Biochemist: The target is a cytosolic protein from Fictibacillus, or possibly one domain of it.

Target sequence: MLRRLQNVLKNNSETSENHYDPLLRTPYFKANRTSVMDALEDLVRQKQNYKLLGSSRERGEFSFQVTSPRKAFVVVTATTLRPYRTAIDFNVSTESALPVDFGYSKKVIANVTEELKGKLEYIGTSLMENN

Starting minibinder: GPSEEAFRELKRSFDRNPASYFADVLKEIGLEYDADELYEIAREFLERKESGDAKRVVEELVEELERRYEERQ

Folding the sequences together gives this model.
């Protein structure tokens, strides 16, 4: 079963709107892009194992490195669909020669998402369409 | 080369931290292992391998874990 093994046999995880894995579906927050970028900056500042790499508030892009327990590169894209409805997408890669990360990149997405839920009002997944 | 490097890294890096992430992912595909049990099985499996493609070695490990799980059922 190829799909069953994808999370074991890769070193990258990415969210998407209709991801087959519910834990990798794009999370949405009741916030504007500015608030999301502020929350991401606060998060990276607060966590000793996160190192800021770059940000663009104009494009809603934010990147940082997780330095422990395993090195990972995180790219976050914030897309405001309408006032107070912002999608936050993650792309996480492990920084090693190993082509398999045993689920670490997915765990990083889950961890960062949970931290953001502590700073922003979470409203669900798969909300690209206006409901 | 890169294949040998990945294989050496696989053997060197597998400790109880990756075992816990691995257990979480295996549970999602229906293979519920305790992380300590998984670590011991995977460690013994990896120590017996002398060479190989890292991704293929992990596939073989999953196949072994699947066989063991079915036997417990």
């Amino acid at each position: 079963m190829l799909r069953r093994l994808q999370n074991v046999l890769k070193n990258n995880s990415e969210t998407s709107e209709n991801h087959y894995d519910p834990l990798l579906r794009t999370p949405y927050f009741k916030a504007n892009r500015t608030s999301v970028m502020d929350a991401l900056e606060d998060l990276v500042r607060q966590k000793q194992n996160y190192k800021l790499l770059g940000s663009s508030r104009e494009r809603g892009e934010f990147s940082f490195q997780v330095t422990s327990p395993r090195k990972a590169f995180v790219v976050v894209t914030a897309t405001t669909l309408r006032p107070y409805r912002t999608a936050i997408d993650f792309n996480v890669s492990t920084e090693s020669a190993l082509p398999v990360d045993f689920g670490y990149s997915k765990k990083v997405i889950a961890n960062v998402t949970e931290e953001l839920k502590g700073k922003l009002e979470y409203i669900g997944t798969s909300l690209m369409e206006n409901n | 080369g890169p294949s040998e490097e990945a294989f050496r890294e696989l053997k060197r890096s597998f400790d109880r931290n990756p075992a816990s992430y691995f257990a979480d992912v295996l549970k999602e595909i229906g293979l519920e292992y305790d992380a300590d049990e998984l670590y011991e099985i995977a460690r013994e499996f990896l120590e017996r391998k002398e060479s190989g493609d890292a991704k293929r070695v992990v596939e073989e490990l999953v196949e072994e874990l699947e066989r063991r799980y079915e036997e417990r059922q």

Structural biologist: Every structure and outcome we discuss is a computed prediction, with no experiment to confirm it.

Biochemist: What happens when binder Ala54, which rests against target Pro99 from helix 4, is mutated to Glu?

Structural biologist: The modelled interface deteriorates sharply, and the binder can no longer be placed with confidence. A long, charged side chain probably fits poorly where a methyl group met the proline ring. The starting design remains our reference, the best so far and the basis for the next mutation.

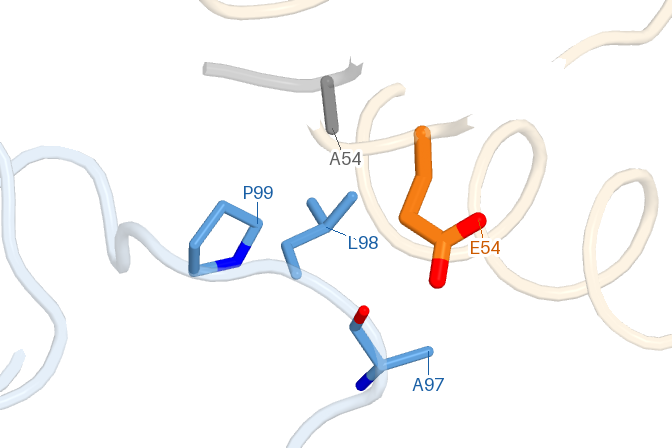
Ala54 to Glu near target Ala97, Leu98 and Pro99, with the old side chain gray, the new one orange and target residues blue. These views use one predicted model apiece and draw its polar contacts as dashes; only those that persist from model to model count as bonds in the text.

Biochemist: Binder Pro18, in helix 2, lies against target Arg70. How does Pro18 to Thr fare?

Structural biologist: It outperforms the reference in silico by a wide margin and replaces it. Thr18 contacts target Phe102 instead of Arg70. Binder Asn17 also reaches target Pro69, while binder Lys55 shifts from target Leu9 to Val100. The gain may come from enclosing Phe102 more fully, with a small resettling of the binder.

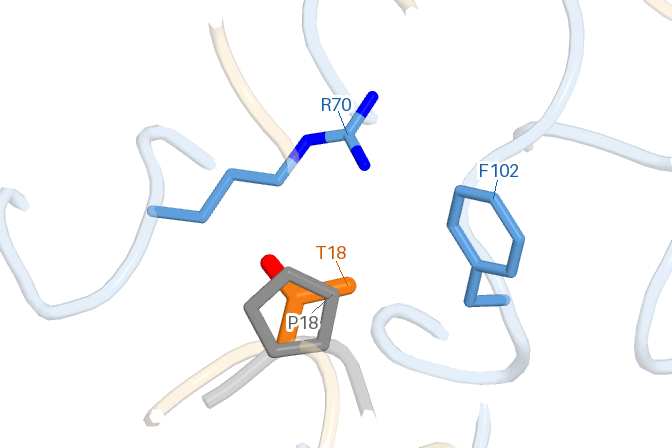
Pro18 to Thr beside target Arg70 and Phe102.

Biochemist: With Thr18 kept, what about Glu71 to Ala? That helix 4 glutamate has no consistent contact with the target.

Structural biologist: The modelled interface is essentially unchanged, so the reference keeps Glu71. Alanine finds no lasting partner either, which suggests that this position lies outside the binding surface.

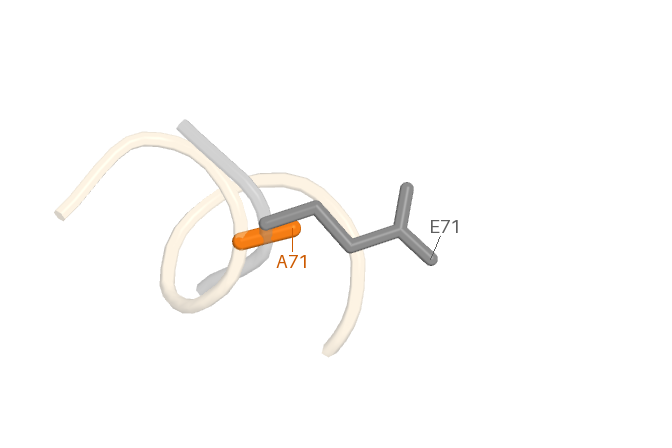
Glu71 to Ala, with no target residue near enough to show.

Biochemist: Binder Val58, in helix 4, sits among target Leu9, Val100 and Phe102. What does Val58 to Glu do?

Structural biologist: That design underperforms badly in silico and is dropped. No reliable arrangement of the complex emerges. The likely problem is the cost of stripping water from a carboxylate and putting it among nonpolar side chains that cannot compensate its charge.

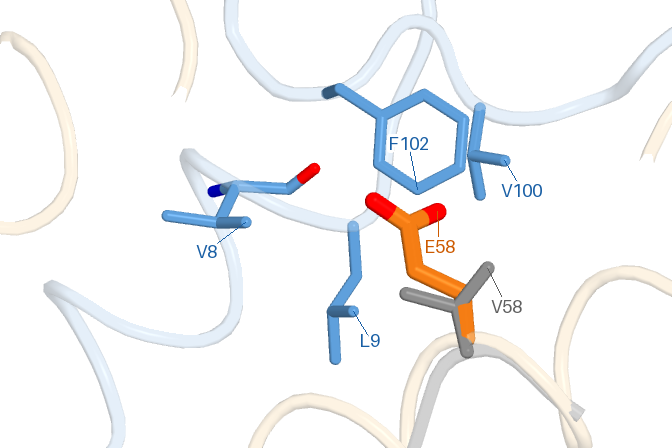
Val58 to Glu among target Val8, Leu9, Val100 and Phe102.

Biochemist: On the same helix, Lys55 now leans on target Pro99 and Val100. And Lys55 to Arg?

Structural biologist: The modelled interface deteriorates, so lysine stays. Arginine hydrogen-bonds to the backbone of target Leu9 but gives up the Pro99 and Val100 contacts, and the salt bridge from binder Glu66 to target Arg4 disappears. Lysine's slender chain may suit this nonpolar loop better than a broad guanidinium group does.

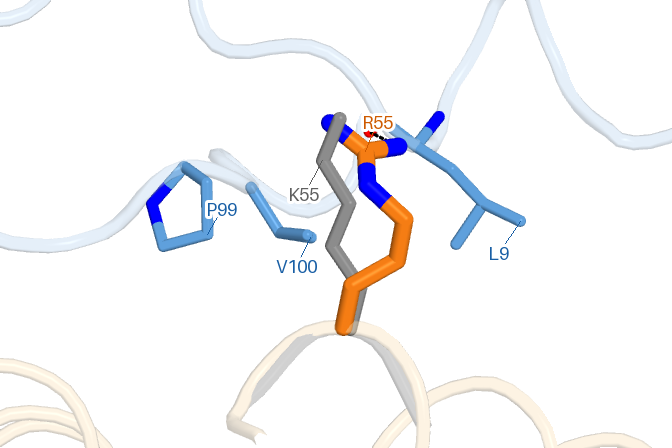
Lys55 to Arg with target Leu9, Pro99 and Val100.

Biochemist: Binder Tyr21, in helix 2, touches target Phe102 and Tyr104. What comes of Tyr21 to Asp?

Structural biologist: The modelled interface improves, and this design becomes the reference. The aspartate forms salt bridges with target Arg70 and Lys107, also lying against the latter. Matching these positive charges seems to outweigh the lost aromatic packing, along with the contacts that binder Asn17, Val25 and Val58 lose with target Pro69, Gly103 and Val100, respectively.

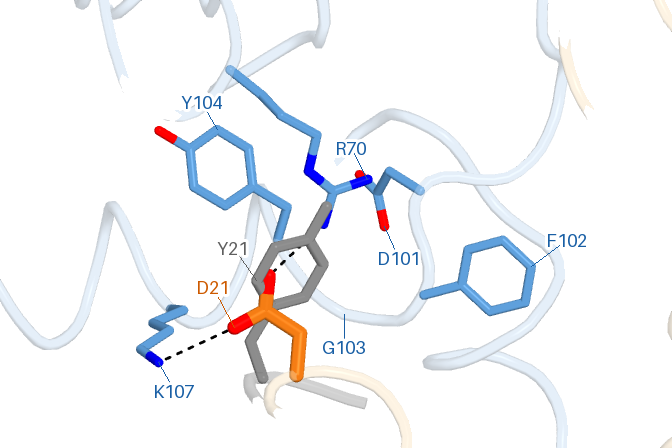
Tyr21 to Asp near target Arg70, Phe102, Tyr104 and Lys107.

Biochemist: So the binder carries Thr18 and Asp21. Its loop residue Phe14 meets target Phe102. What about Phe14 to Gln?

Structural biologist: It underperforms heavily in silico, and Phe14 stays. Glutamine only grazes Phe102, and a new contact between binder Glu9 and target Leu98 does not make up the difference. A polar amide is presumably a poor substitute for one aromatic ring covering another.

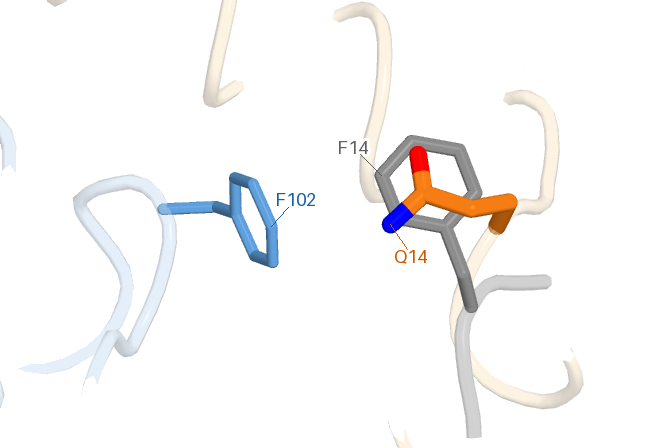
Phe14 to Gln next to target Phe102.

Biochemist: Binder Val25, in helix 2, contacts target Val8. How does Val25 to Phe compare?

Structural biologist: The modelled interface deteriorates greatly, and the mutation is discarded. The ring reaches target Arg4, Leu5, Asn7 and Val8. Elsewhere, binder Glu9 gains target Leu98 and binder Glu5 loses target Ala97. Touching more residues need not mean fitting better, and the ring may be too bulky here.

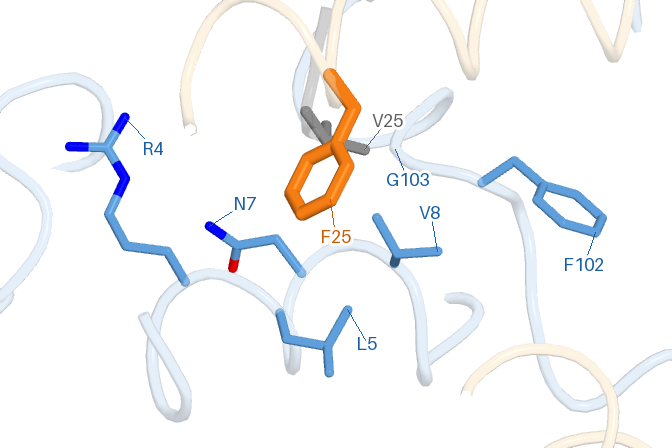
Val25 to Phe with target Arg4, Leu5, Asn7, Val8 and Phe102.

Biochemist: Further along helix 2, Glu28 hydrogen-bonds to target Asn7 and pairs with target Lys106, while sitting near the target's own negatively charged Asp21. What does Glu28 to Asp give?

Structural biologist: A design that underperforms in silico, so Glu28 is retained. Aspartate keeps the Lys106 salt bridge and avoids the like charge, but loses the bond to Asn7. Binder Glu9 again picks up target Leu98. Glutamate's extra reach may matter more than the repulsion it encounters.

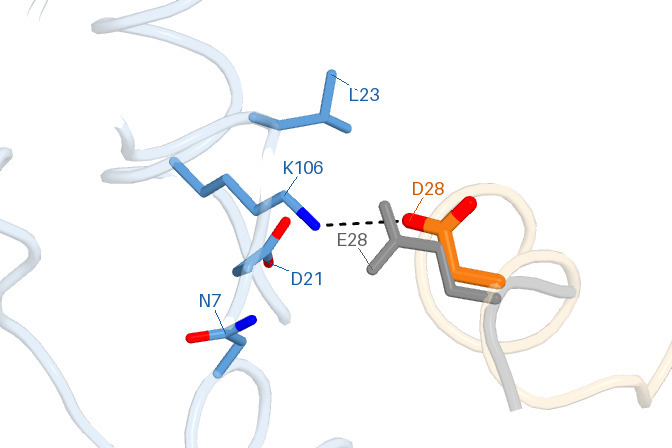
Glu28 to Asp near target Asn7, Asp21, Leu23 and Lys106.

Biochemist: Back at binder Val25, against target Val8, what about Val25 to Ser?

Structural biologist: This design outperforms the reference in silico and takes its place. Serine trades the Val8 contact for a hydrogen bond to the backbone of target Phe102. Together with the phenylalanine result, that suggests a tight spot suited to a small side chain able to satisfy a backbone polar group.

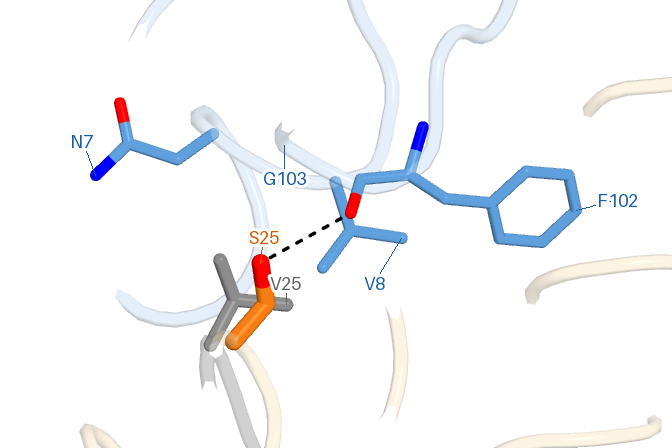
Val25 to Ser with target Asn7, Val8, Phe102 and Gly103.

Biochemist: Ser25 joins Thr18 and Asp21, then. Its neighbour Asp24 forms a salt bridge with target Lys107. What follows from Asp24 to Gln?

Structural biologist: The modelled interface deteriorates steeply, and Asp24 is kept. Glutamine has no persistent target contact, although binder Glu9 and Lys55 gain packing against target Leu98 and Leu9, respectively. Negative charge near Lys107 appears important, even with binder Asp21 already there.

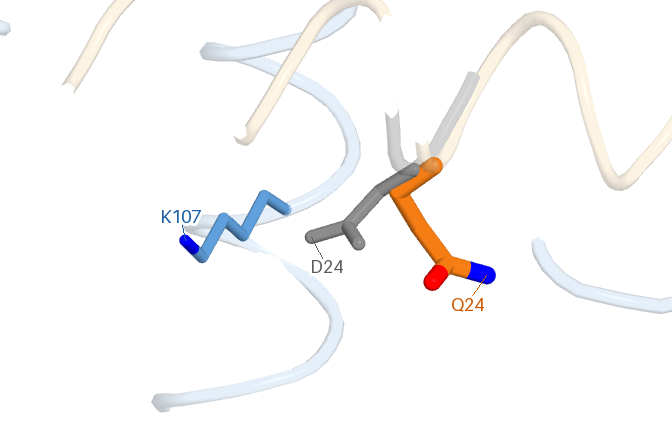
Asp24 to Gln beside target Lys107.

Biochemist: Binder Thr18 rests on target Phe102. How does Thr18 to Asp turn out?

Structural biologist: In silico it underperforms severely, leaving Thr18 in place. The prediction yields no trustworthy complex, so there are no new contacts to interpret. Although target Arg70 is nearby, pressing a charge against the Phe102 ring probably costs more than any attraction repays.

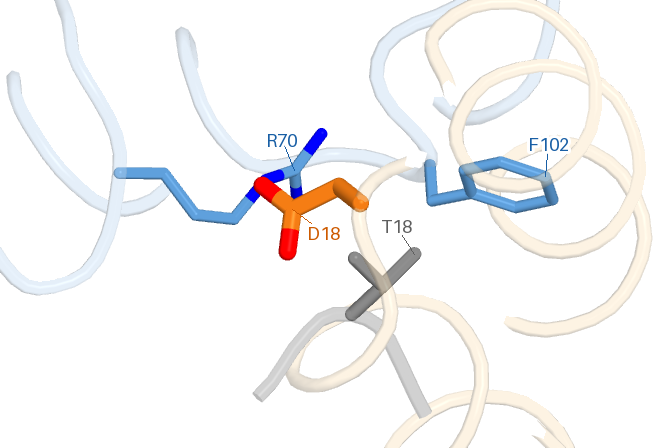
Thr18 to Asp, overlaid on the reference pose, with target Arg70 and Phe102.

Biochemist: In binder helix 1, Ser13 only brushes target Leu98. What about Ser13 to Pro?

Structural biologist: Here the modelled interface deteriorates a great deal, so serine stays. Proline makes no stable target contact, and binder Lys55 loses the hydrogen bond it has in the reference to the backbone of target Leu9. Lacking an amide hydrogen, proline may distort the helix and displace the neighbouring Phe14.

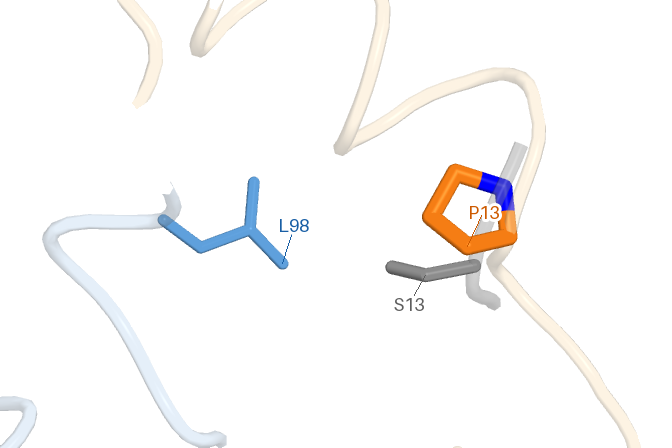
Ser13 to Pro near target Leu98.

Biochemist: Besides that backbone bond, binder Lys55 contacts target Pro99 and Val100. What happens with Lys55 to Gln?

Structural biologist: The design underperforms in silico and is set aside. Glutamine preserves the hydrogen bond and the Val100 contact but lets go of Pro99, while binder Glu9 replaces Leu10 against target Leu98. Arginine also lost Pro99, so lysine's advantage may lie partly in that packing.

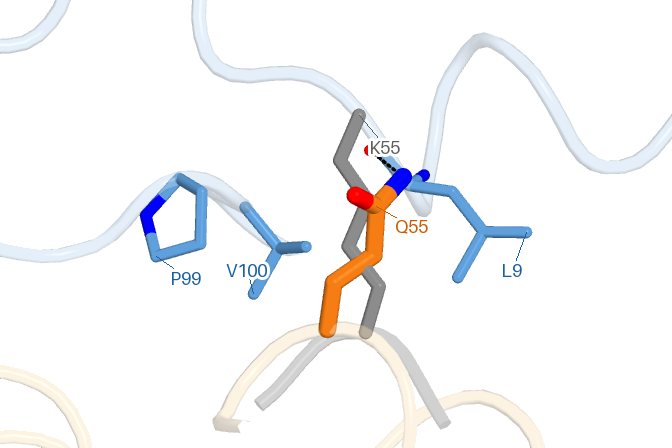
Lys55 to Gln with target Leu9, Pro99 and Val100.

Biochemist: Binder Phe22, in helix 2, nestles against target Val8 and Phe102. And Phe22 to Tyr?

Structural biologist: The modelled interface deteriorates, and Phe22 remains. Tyrosine keeps that packing, hydrogen-bonds to the Val8 backbone and makes a backbone-to-backbone bond with Phe102. Binder Ala6, Glu9 and Leu26 gain contacts too. However, binder Leu10, Asp24 and Ser25 lose their links to target Leu98, Lys107 and Phe102, respectively. Accommodating the hydroxyl may shift the binder away from more valuable interactions.

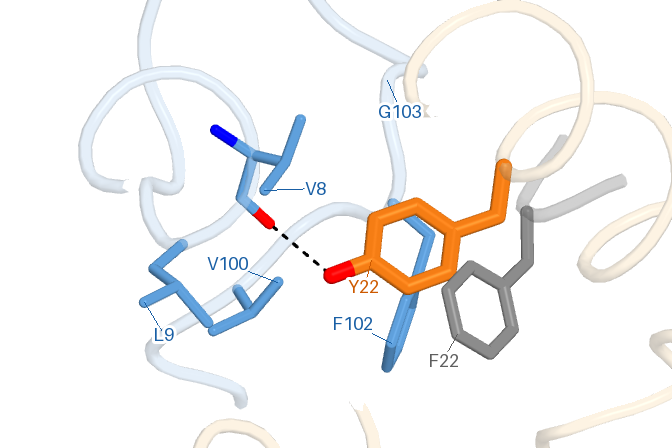
Phe22 to Tyr among target Val8, Leu9, Val100 and Phe102.

Biochemist: Binder Glu28 still pairs with target Lys106, close to target Asp21. What does Glu28 to Pro do?

Structural biologist: It falls far short of the reference in silico and is not kept. Proline scarcely reaches Lys106. The same Leu10, Asp24 and Ser25 interactions vanish, while binder Glu9 gains target Leu98. Losing the salt bridge and disturbing helix 2 probably both contribute.

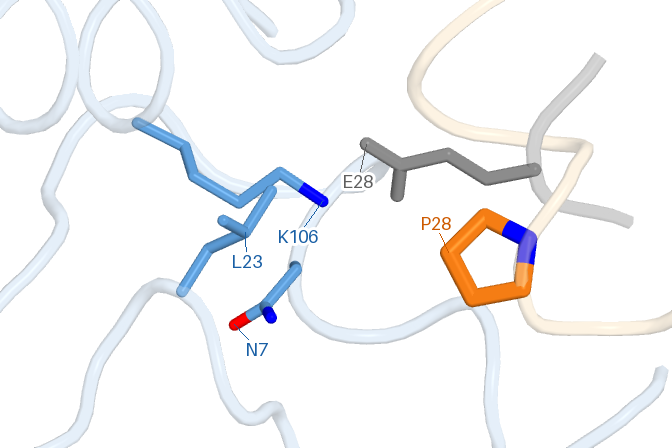
Glu28 to Pro near target Asn7, Leu23 and Lys106.

Biochemist: Binder Asn17, early in helix 2, makes only glancing contact with target Pro69. How about Asn17 to Trp?

Structural biologist: The modelled interface deteriorates, so asparagine stays. Tryptophan does settle against Pro69, and nothing is lost elsewhere. The contacts don't explain this result.

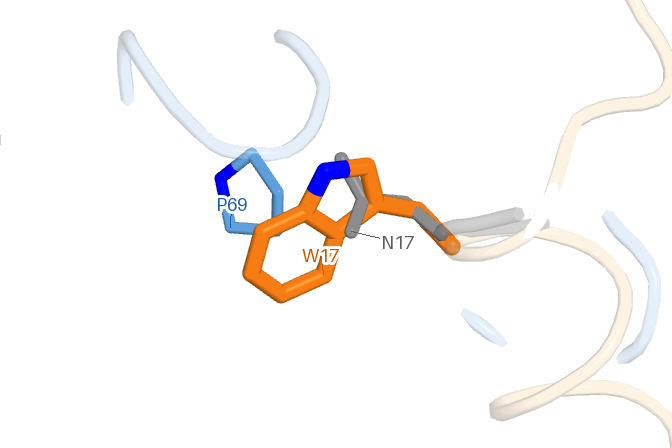
Asn17 to Trp beside target Pro69.

Biochemist: Binder Glu9, in helix 1, just skims target Leu98 in the reference. What about Glu9 to Ile?

Structural biologist: The two designs perform about equally in silico, and the reference stands. Isoleucine lies against target Ala97 and Leu98, but binder Glu5 loses its contact with Ala97, so the changes may cancel.

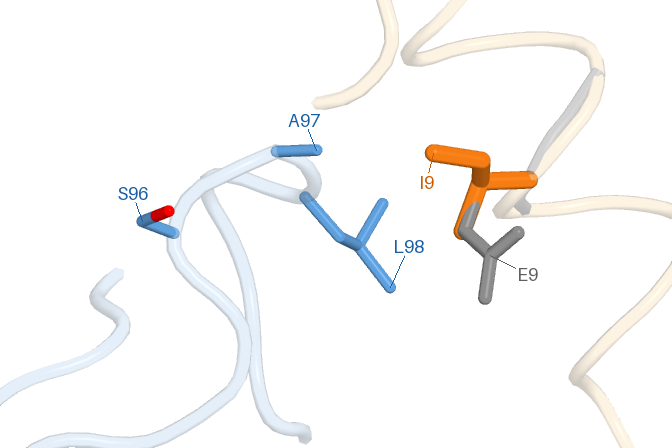
Glu9 to Ile with target Ser96, Ala97 and Leu98.

Biochemist: Which design comes out best overall?

Structural biologist: The one combining Pro18 to Thr, Tyr21 to Asp and Val25 to Ser. It far outperforms the starting design in silico, and its interface is predicted with confidence.

Its sequence is: GPSEEAFRELKRSFDRNTASDFADSLKEIGLEYDADELYEIAREFLERKESGDAKRVVEELVEELERRYEERQ

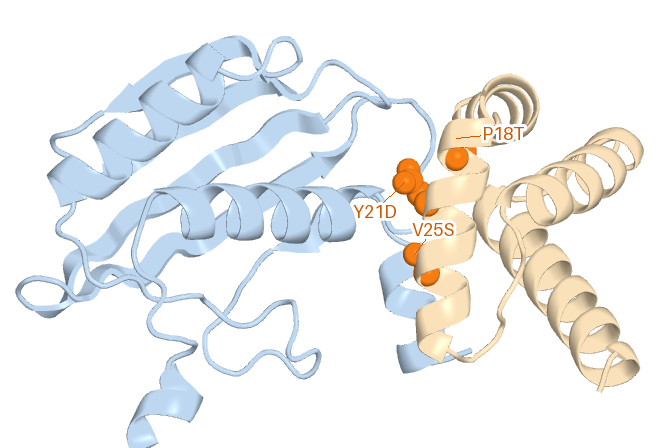
The whole final complex, with the target pale blue, the binder pale orange and the side chains that differ from the start as orange spheres.

Biochemist: What does this target want from a binder?

Structural biologist: The predictions favor an uncharged, largely nonpolar enclosure for target Phe102, built from binder Leu10, Phe14, Thr18, Phe22 and Val58. Beside it, they favor a small alanine at binder position 54 against target Pro99, a lysine at 55 lying along Pro99 and Val100, and a small hydrogen-bonding serine at 25 facing the Phe102 backbone.

Around that core, they favor acidic residues that reach the target's positive charges: binder Asp21 for Arg70 and Lys107, binder Asp24 for Lys107, and binder Glu28 for Lys106. Binder Glu66 also pairs with target Arg4, though no mutation tests it directly.

They disfavor acids at binder positions 18, 54 and 58, glutamine in place of Phe14 or Asp24, a bulky ring at 25, and proline at helical positions 13 and 28. Even conservative swaps at 22, 28 and 55 set the modelled interface back, and added contacts alone do not reliably improve it.